Client: How does an antibody grip a surface where greasy side chains sit among carboxylates that are costly to bury? That is the problem on this largely helical face of bacterial phosphoenolpyruvate--glycerone phosphotransferase.

The target is: MTESHAEAAAQTLRTDLVGIVVVSHSRPLARAAVELASEMVQADSRPTIRIAAGLDEHTLGTDAAAVSSAVEELSGCPGILVLVDLGSSILSAEMAGEFLGPEVSAKMRISPAPLVEGLLVAAITASTGVDLEAVASEAARALEPKQKQIG

The starting Fv is: VH: QVQLQQSGPRLVRPSQTLSLTCAISGDSGIYGVSVDSWIRQSPSRGLEWLGRTLSKPPSNNKYAVSVESRITVNPDTSRNQFTLQLNSVTPEDTALYYCARLGKFPNGGLVLDYWGQGTLVTVSS VL: QSALTQPASVSGSPGQSITISCTGTSSDIGRYDVVHWYQQHPDKAPKVLLYENSYRASGVSSRFSGSKSGNTASLTISGLQAEDQADYHCQSLAGVLVYVFGGGTKLTVL

A model of the two together, with the target as the first chain:
Amino acid sequence: MTESHAEAAAQTLRTDLVGIVVVSHSRPLARAAVELASEMVQADSRPTIRIAAGLDEHTLGTDAAAVSSAVEELSGCPGILVLVDLGSSILSAEMAGEFLGPEVSAKMRISPAPLVEGLLVAAITASTGVDLEAVASEAARALEPKQKQIG
Amino acid sequence: QVQLQQSGPRLVRPSQTLSLTCAISGDSGIYGVSVDSWIRQSPSRGLEWLGRTLSKPPSNNKYAVSVESRITVNPDTSRNQFTLQLNSVTPEDTALYYCARLGKFPNGGLVLDYWGQGTLVTVSS
Amino acid sequence: QSALTQPASVSGSPGQSITISCTGTSSDIGRYDVVHWYQQHPDKAPKVLLYENSYRASGVSSRFSGSKSGNTASLTISGLQAEDQADYHCQSLAGVLVYVFGGGTKLTVL
Repeated sequence: MTESHAEAAAQTLRTDLVGIVVVSHSRPLARAAVELASEMVQADSRPTIRIAAGLDEHTLGTDAAAVSSAVEELSGCPGILVLVDLGSSILSAEMAGEFLGPEVSAKMRISPAPLVEGLLVAAITASTGVDLEAVASEAARALEPKQKQIG
Repeated sequence: QVQLQQSGPRLVRPSQTLSLTCAISGDSGIYGVSVDSWIRQSPSRGLEWLGRTLSKPPSNNKYAVSVESRITVNPDTSRNQFTLQLNSVTPEDTALYYCARLGKFPNGGLVLDYWGQGTLVTVSS
Repeated sequence: QSALTQPASVSGSPGQSITISCTGTSSDIGRYDVVHWYQQHPDKAPKVLLYENSYRASGVSSRFSGSKSGNTASLTISGLQAEDQADYHCQSLAGVLVYVFGGGTKLTVL
């Protein structure tokens, strides 16, 4: 019987579902978005979501090394969707792909979806066990219901 | 204090391989990954980025299109060094060669902050 | 990858302001929205002056300012001093962790 940290990480990590990384300039914004998305999905089917946001609790910015670390934690997932808040977050995510090398970076997809709407759709879609292409496709359509409601 | 110290020959004959080494001392403070480049400078072309390597993952190199068929940049993490090899040189490769390491600045800036002293390499018969 | 375009030389008198331009393309400056500026005195390596278009490196005088519009970045030096006489280089991304420099500008303070 082993009670290593590796087994504890497996108990908190859903490697059977597509993982999600939230990249944002604001750590409080990212944390709040993840809390909202998590409430839309039952705990026993919830995908693993990691945050790479802010330079610290109070300093806005993004850090490619933090993005790289967050994606690497999910490297056991069948795919990894990366959601971003602003244009410079995209560059940070791209640089993270370079740090990870071709095998892990091939499992990641940077989404054009809006952060909040995309995260909600991605979390719900990933919870059904579908692959990265399906999760990314649904997340990219996250604006459609909001656009219909506005007219 | 991070310091980059270059070494290698100053005279290379045409068609030979130019080889330079950059030894790095001090703590750069970048999140377990270093990004190390070679840049050259000539009066006619100014600064010209040639290529870079990463300390992790292994063999993650990118090169400028102008030299990509002739260049290799290799890390040697056990000696905290990295090297430049430029094959089949011509007099047009005569330049002042710099090594540089990417540094992290406030607001997430990634900038070529640490530079070697420069090595003037002449390619001549 | 074509070098970014800078004027070969610029001159000014002490106390004046000058601007050095750096023009790229939609594949570099226009795509990545990032320009850094380096100051290089004779027989020395380049040193970071401005980064991310307009932030000053530590210890750089507020007389140095930067801006970017479209594919063109500008470095402005106000209140020229003799010590500002140097070469100035702009740099952007041509890909992810792939760089491109301008041809350089020699500033003469007369």

Consultant: Bear in mind that all structures and binding effects here are model predictions, not experimental findings. Binder residues carry HC or LC, for heavy or light chain, and unlabelled residues are the target's. Numbering is sequential along each chain.

Client: The start is our first reference. Is HC K104R/LC L97E an upgrade for binding?

Consultant: No, it's a large predicted downgrade. HC Lys104 pairs with Asp63, and LC Leu97 rests against Met95, Glu98 and Phe99. The variant has no reliable pose. A carboxylate beside Glu98 plausibly causes repulsion, but this round cannot separate the edits.

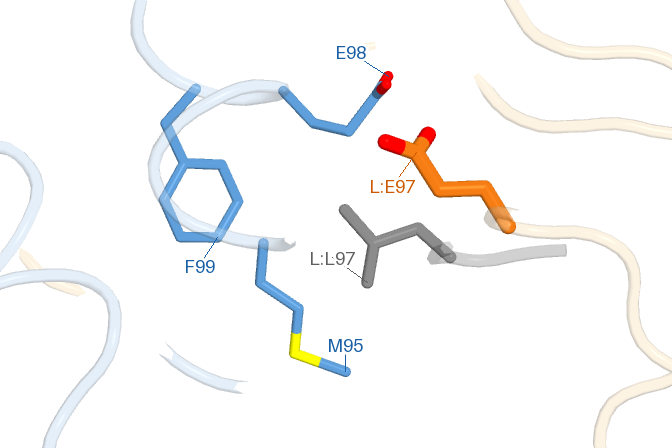
LC L97E laid onto the earlier pose, with the old side chain gray, the new one orange, and target Met95, Glu98 and Phe99 blue. In every panel, a dashed line is a polar contact in that particular model; the text goes by what most predictions agree on, which may be fewer bonds.

Client: I'm curious whether HC Y31G leaves the target bound more firmly.

Consultant: Yes, far more firmly in the model, so it becomes the reference. In CDR-H1, HC Tyr31 hydrogen-bonds to Asp63 and leans on Ala65, whereas glycine only grazes Ala65. Losing contacts doesn't explain a gain; perhaps glycine relieves crowding or lets the loop bend more comfortably.

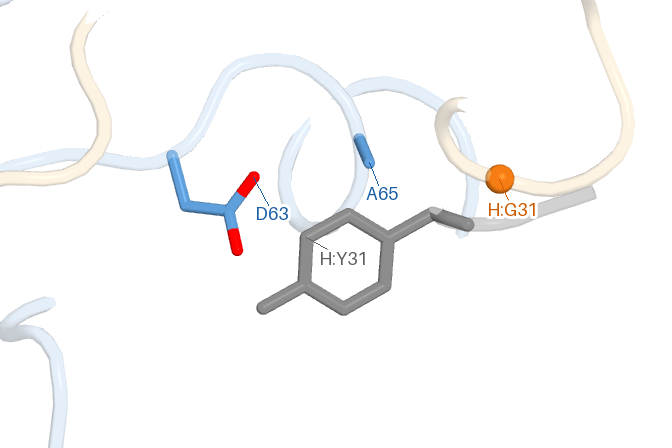
HC Y31G with target Asp63 and Ala65.

Client: How would you classify the effect of HC R52L/K104T on binding?

Consultant: Decreased, by prediction. The salt bridges from HC Arg52 to Glu98 and HC Lys104 to Asp63 both go. Leucine finds no lasting partner, and threonine just brushes Leu55. LC Arg31 also loses its bridge to Glu94, while HC Val35 gains contact with Phe99. Leaving those acids unpaired is the likely cost.

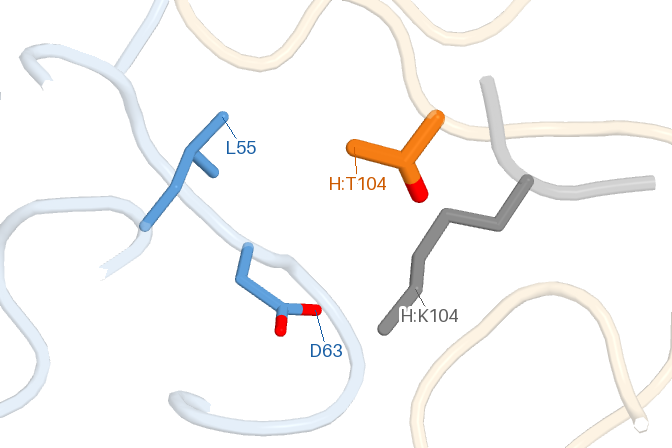
HC K104T with target Leu55 and Asp63.

Client: Should I prioritize making HC L54Y/K104Y?

Consultant: No, predicted binding falls sharply. In the reference, HC Leu54 lies against Phe99 and HC Lys104 offsets the charge of Asp63. The variant cannot be placed with confidence, so crowding at Phe99 and the missing positive charge are only candidate explanations.

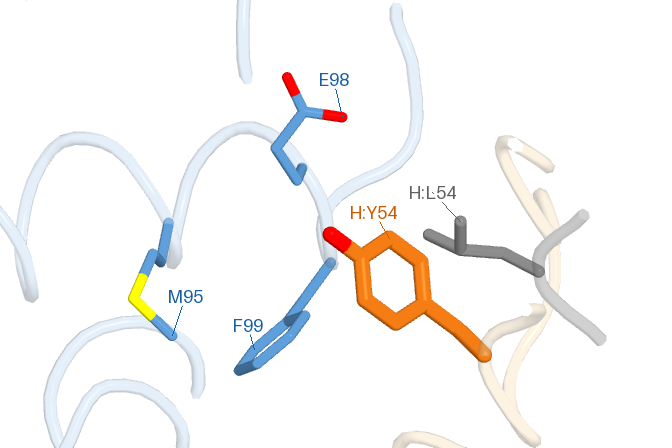
HC L54Y with target Met95, Glu98 and Phe99.

Client: Is binding diminished in the HC P57I/LC L93F variant?

Consultant: Yes, predicted binding is greatly diminished. HC Pro57 nestles against Phe99, Leu100 and Gly101, and LC Leu93 meets Leu91. Losing proline's rigidity or adding a bulky ring might spoil that fit, but no dependable pose emerges to tell us.

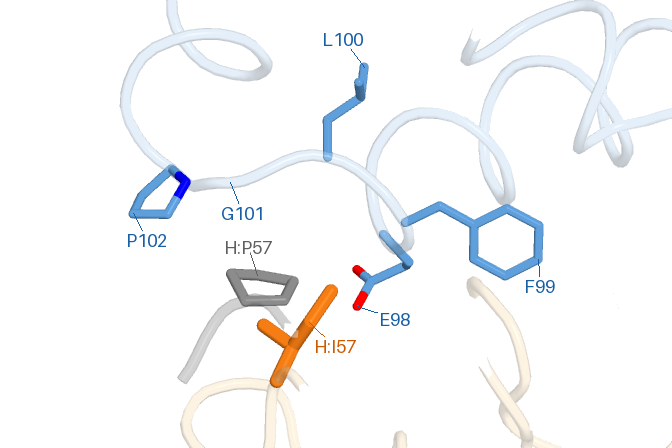
HC P57I with target Glu98 through Pro102.

Client: Is HC P57H/N60K an upgrade over the reference?

Consultant: Yes, it's a predicted upgrade, and both edits carry forward. HC His57 keeps proline's contacts and adds hydrogen bonds to the backbone of Phe99 and Gly101. Where HC Asn60 bonds only to Glu98, lysine reaches the backbone of Gly97, Glu98 and Leu100, bonds to Ser105, and lies along Glu98 and Pro102. A helix end exposes carbonyls that welcome donors, which may outweigh losing the bridge from LC Arg31 to Glu94.

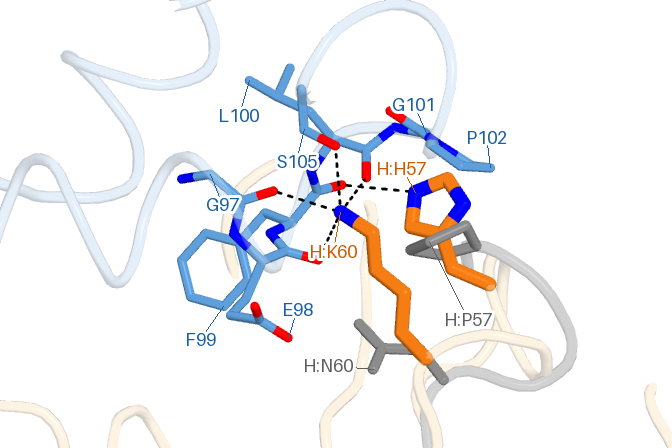
HC P57H/N60K with target Gly97 through Pro102 and Ser105.

Client: I'd appreciate your insight on whether HC K60N alone holds the target more firmly.

Consultant: No, less firmly, as modelled. Lysine's network around the helix end shrinks to a faint touch between asparagine and Glu98, and LC Leu97 slips off Phe99. This isolates a benefit of lysine in this background, probably from its reach and charged tip.

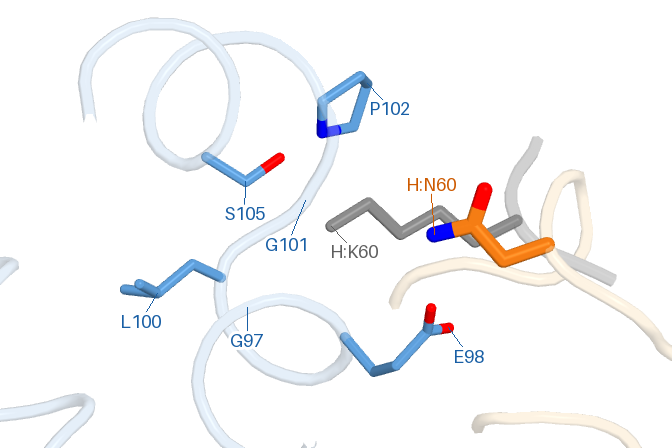
HC K60N with target Gly97, Glu98, Leu100, Pro102 and Ser105.

Client: Classify binding with HC L54V/K60N/G108D as increased, decreased or unchanged.

Consultant: Increased in the predictions, making this the reference. In CDR-H3, HC Gly108 only skims Leu55 and Thr62. Aspartate hydrogen-bonds to Thr62, Ser92 and the Ala64 backbone, pairs backbone to backbone with Thr62, and settles against Thr62 through Ala64 and Met95. HC Asn107 also gains a bond to the Thr62 backbone.

Meanwhile, HC Val54 gives up leucine's contact with Phe99 and scarcely reaches Glu98, and HC Asn60 retains backbone bonds to Glu98 and Leu100. HC His57 loses its packing against Phe99, as does LC Val96 against Glu98. The aspartate network plausibly outweighs those losses and the like charge of nearby Asp63, though no variant isolates it.

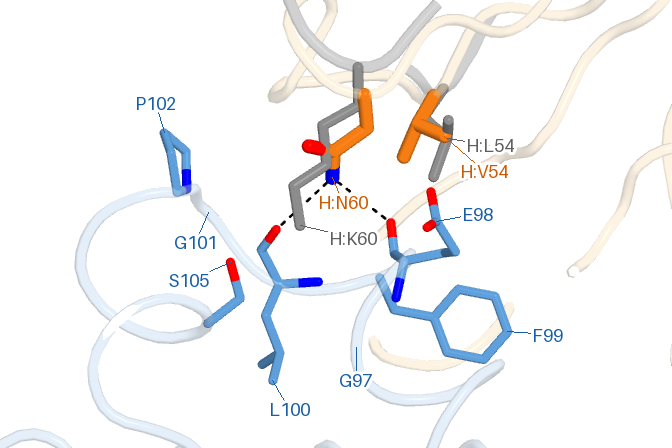
HC L54V/K60N with target Gly97 through Pro102 and Ser105.

Client: Does HC I30R/S59R deserve priority?

Consultant: No, expected binding drops steeply. HC Ile30 covers Phe99, while its replacement merely brushes Ala64, Ala65 and Met95. HC Ser59 grazes Pro102, and arginine there holds nothing steadily. HC Val54 and HC His57 regain Phe99, but HC Asp108 loses Thr62. Neither arginine finds an acid, so positive charge alone seems insufficient.

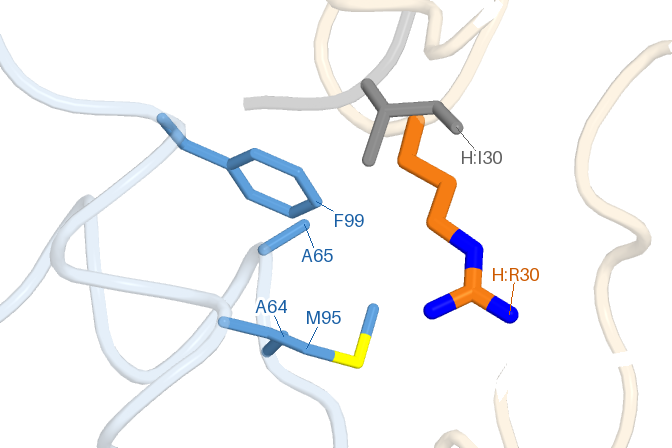
HC I30R with target Ala64, Ala65, Met95 and Phe99.

Client: Does HC V54L/H57I/D108G diminish binding?

Consultant: Yes, severely, according to the model. HC Leu54 and HC Ile57 both reach Phe99, but isoleucine cannot make histidine's bond to Gly101, and glycine erases the aspartate network. The bonds from HC Asn60 to Leu100 and HC Asn107 to Thr62 also vanish, and HC Val33 leaves Phe99. Renewed LC contacts with Glu94 and Glu98 apparently cannot compensate.

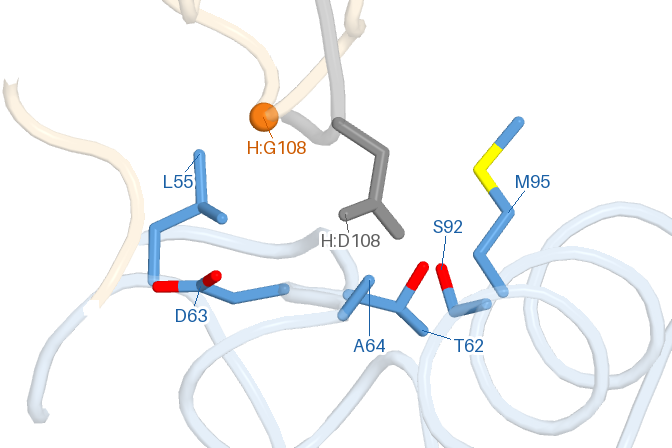
HC D108G with target Leu55, Thr62 through Ala64, Ser92 and Met95.

Client: Would HC G31N/R52I be an upgrade?

Consultant: No, it's a major computed downgrade. HC Asn31, like glycine, makes only glancing contacts, here with Ala65 and Ser69. HC Ile52 forfeits the Glu98 salt bridge and gains no stable partner. Phe99 trades HC Ile30 for HC Val54 and HC His57, and HC Asp108 loses its bonds to Thr62. Either edit could be responsible.

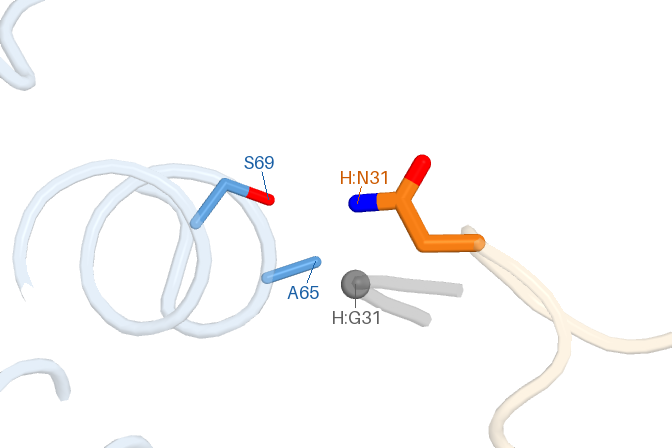
HC G31N, the old binder laid onto the new pose, with target Ala65 and Ser69.

Client: I wonder whether HC H57Y leaves the target bound more firmly.

Consultant: No, about as firmly in the prediction, so the reference keeps histidine. Tyrosine loses the Gly101 hydrogen bond but stays against Leu100 and Gly101 and adds Phe99. Its broader ring may repay the missing bond.

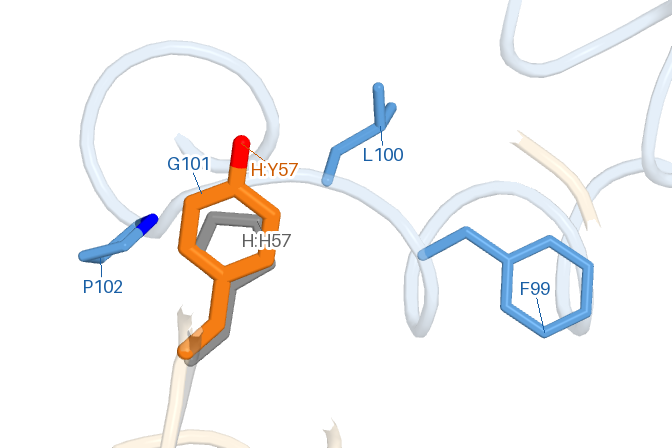
HC H57Y with target Phe99 through Pro102.

Client: How do you classify binding with HC H57Y/S59Y/N107Y?

Consultant: Greatly decreased, as computed. HC Tyr59 improves on serine's slight contact, bonding to the Leu100 backbone and lying over Gly101 and Pro102, but HC Tyr57 now rests only on Phe99. HC Tyr107 abandons Thr62 for His25 and Leu60. Backbone bonds from HC Asp108 to Thr62 and HC Asn60 to Leu100 disappear, and HC Ile30 leaves Phe99. Since HC H57Y alone is tolerated, the additional rings probably disturb the fit.

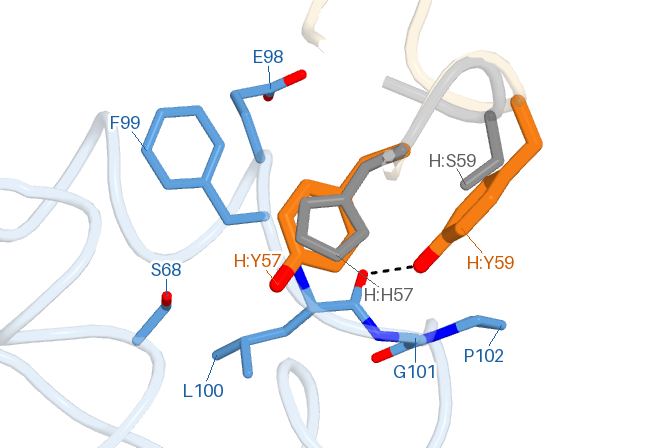
HC H57Y/S59Y, the old binder laid onto the new pose, with target Ser68 and Glu98 through Pro102.

Client: Should I prioritize HC G31Y?

Consultant: No, modelled binding falls a long way. Glycine lightly touches Ala65, Ser68 and Phe99, while tyrosine presses against Ala65. The contacts alone don't explain the loss, but glycine beats tyrosine in both backgrounds, suggesting a need for room or backbone freedom.

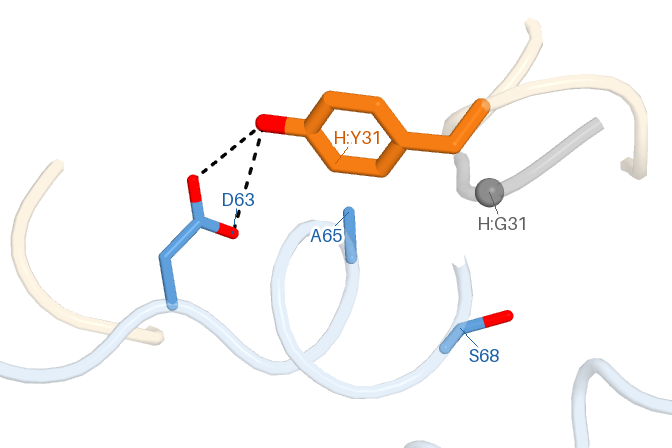
HC G31Y with target Asp63, Ala65 and Ser68.

Client: Which design ranks highest overall?

Consultant: The one carrying HC Y31G/L54V/P57H/G108D, with HC Asn60 and the whole LC as at the start. It has a confidently modelled interface and is predicted to bind far better than the starting Fv.

Its sequence is: VH: QVQLQQSGPRLVRPSQTLSLTCAISGDSGIGGVSVDSWIRQSPSRGLEWLGRTVSKHPSNNKYAVSVESRITVNPDTSRNQFTLQLNSVTPEDTALYYCARLGKFPNDGLVLDYWGQGTLVTVSS VL: QSALTQPASVSGSPGQSITISCTGTSSDIGRYDVVHWYQQHPDKAPKVLLYENSYRASGVSSRFSGSKSGNTASLTISGLQAEDQADYHCQSLAGVLVYVFGGGTKLTVL

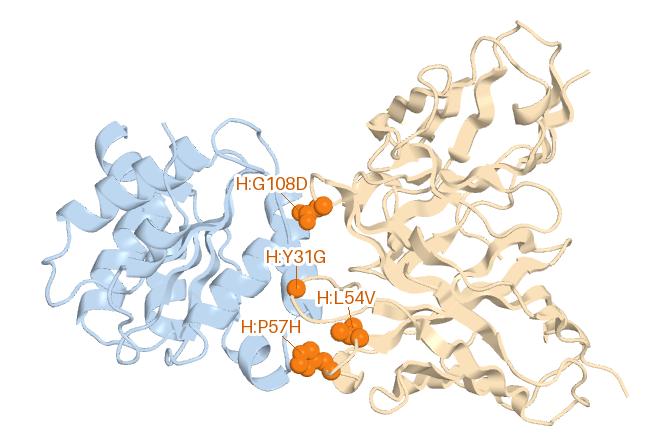
The final complex, target pale blue and binder pale orange, with side chains that differ from the start as orange spheres.

Client: So what does this target want from a binder?

Consultant: The predictions favor hydrophobic cover bordered by well-placed polar groups. HC Ile30, HC Val33, HC Val35 and LC Leu97 surround Phe99. HC Leu110, LC Val96 and LC Leu97 cover Met95, while LC Tyr32 and LC Leu93 meet Leu91.

Around that patch, they favor positive partners for the acids, HC Arg52 for Glu98 and HC Lys104 for Asp63, and compact hydrogen-bonding residues, HC Asn107 and HC Asp108, near Thr62. Those preferences rest on combined edits. Single edits support glycine at HC 31 and either histidine or tyrosine at HC 57. The helix end suits a donor at HC 60, where lysine wins the direct comparison although the best design uses asparagine.

The predictions argue against tyrosine at HC 31 and, less certainly, against removing those salt bridges, putting charges into the cover around Phe99, or adding bulk that pulls CDR-H3 away from Thr62.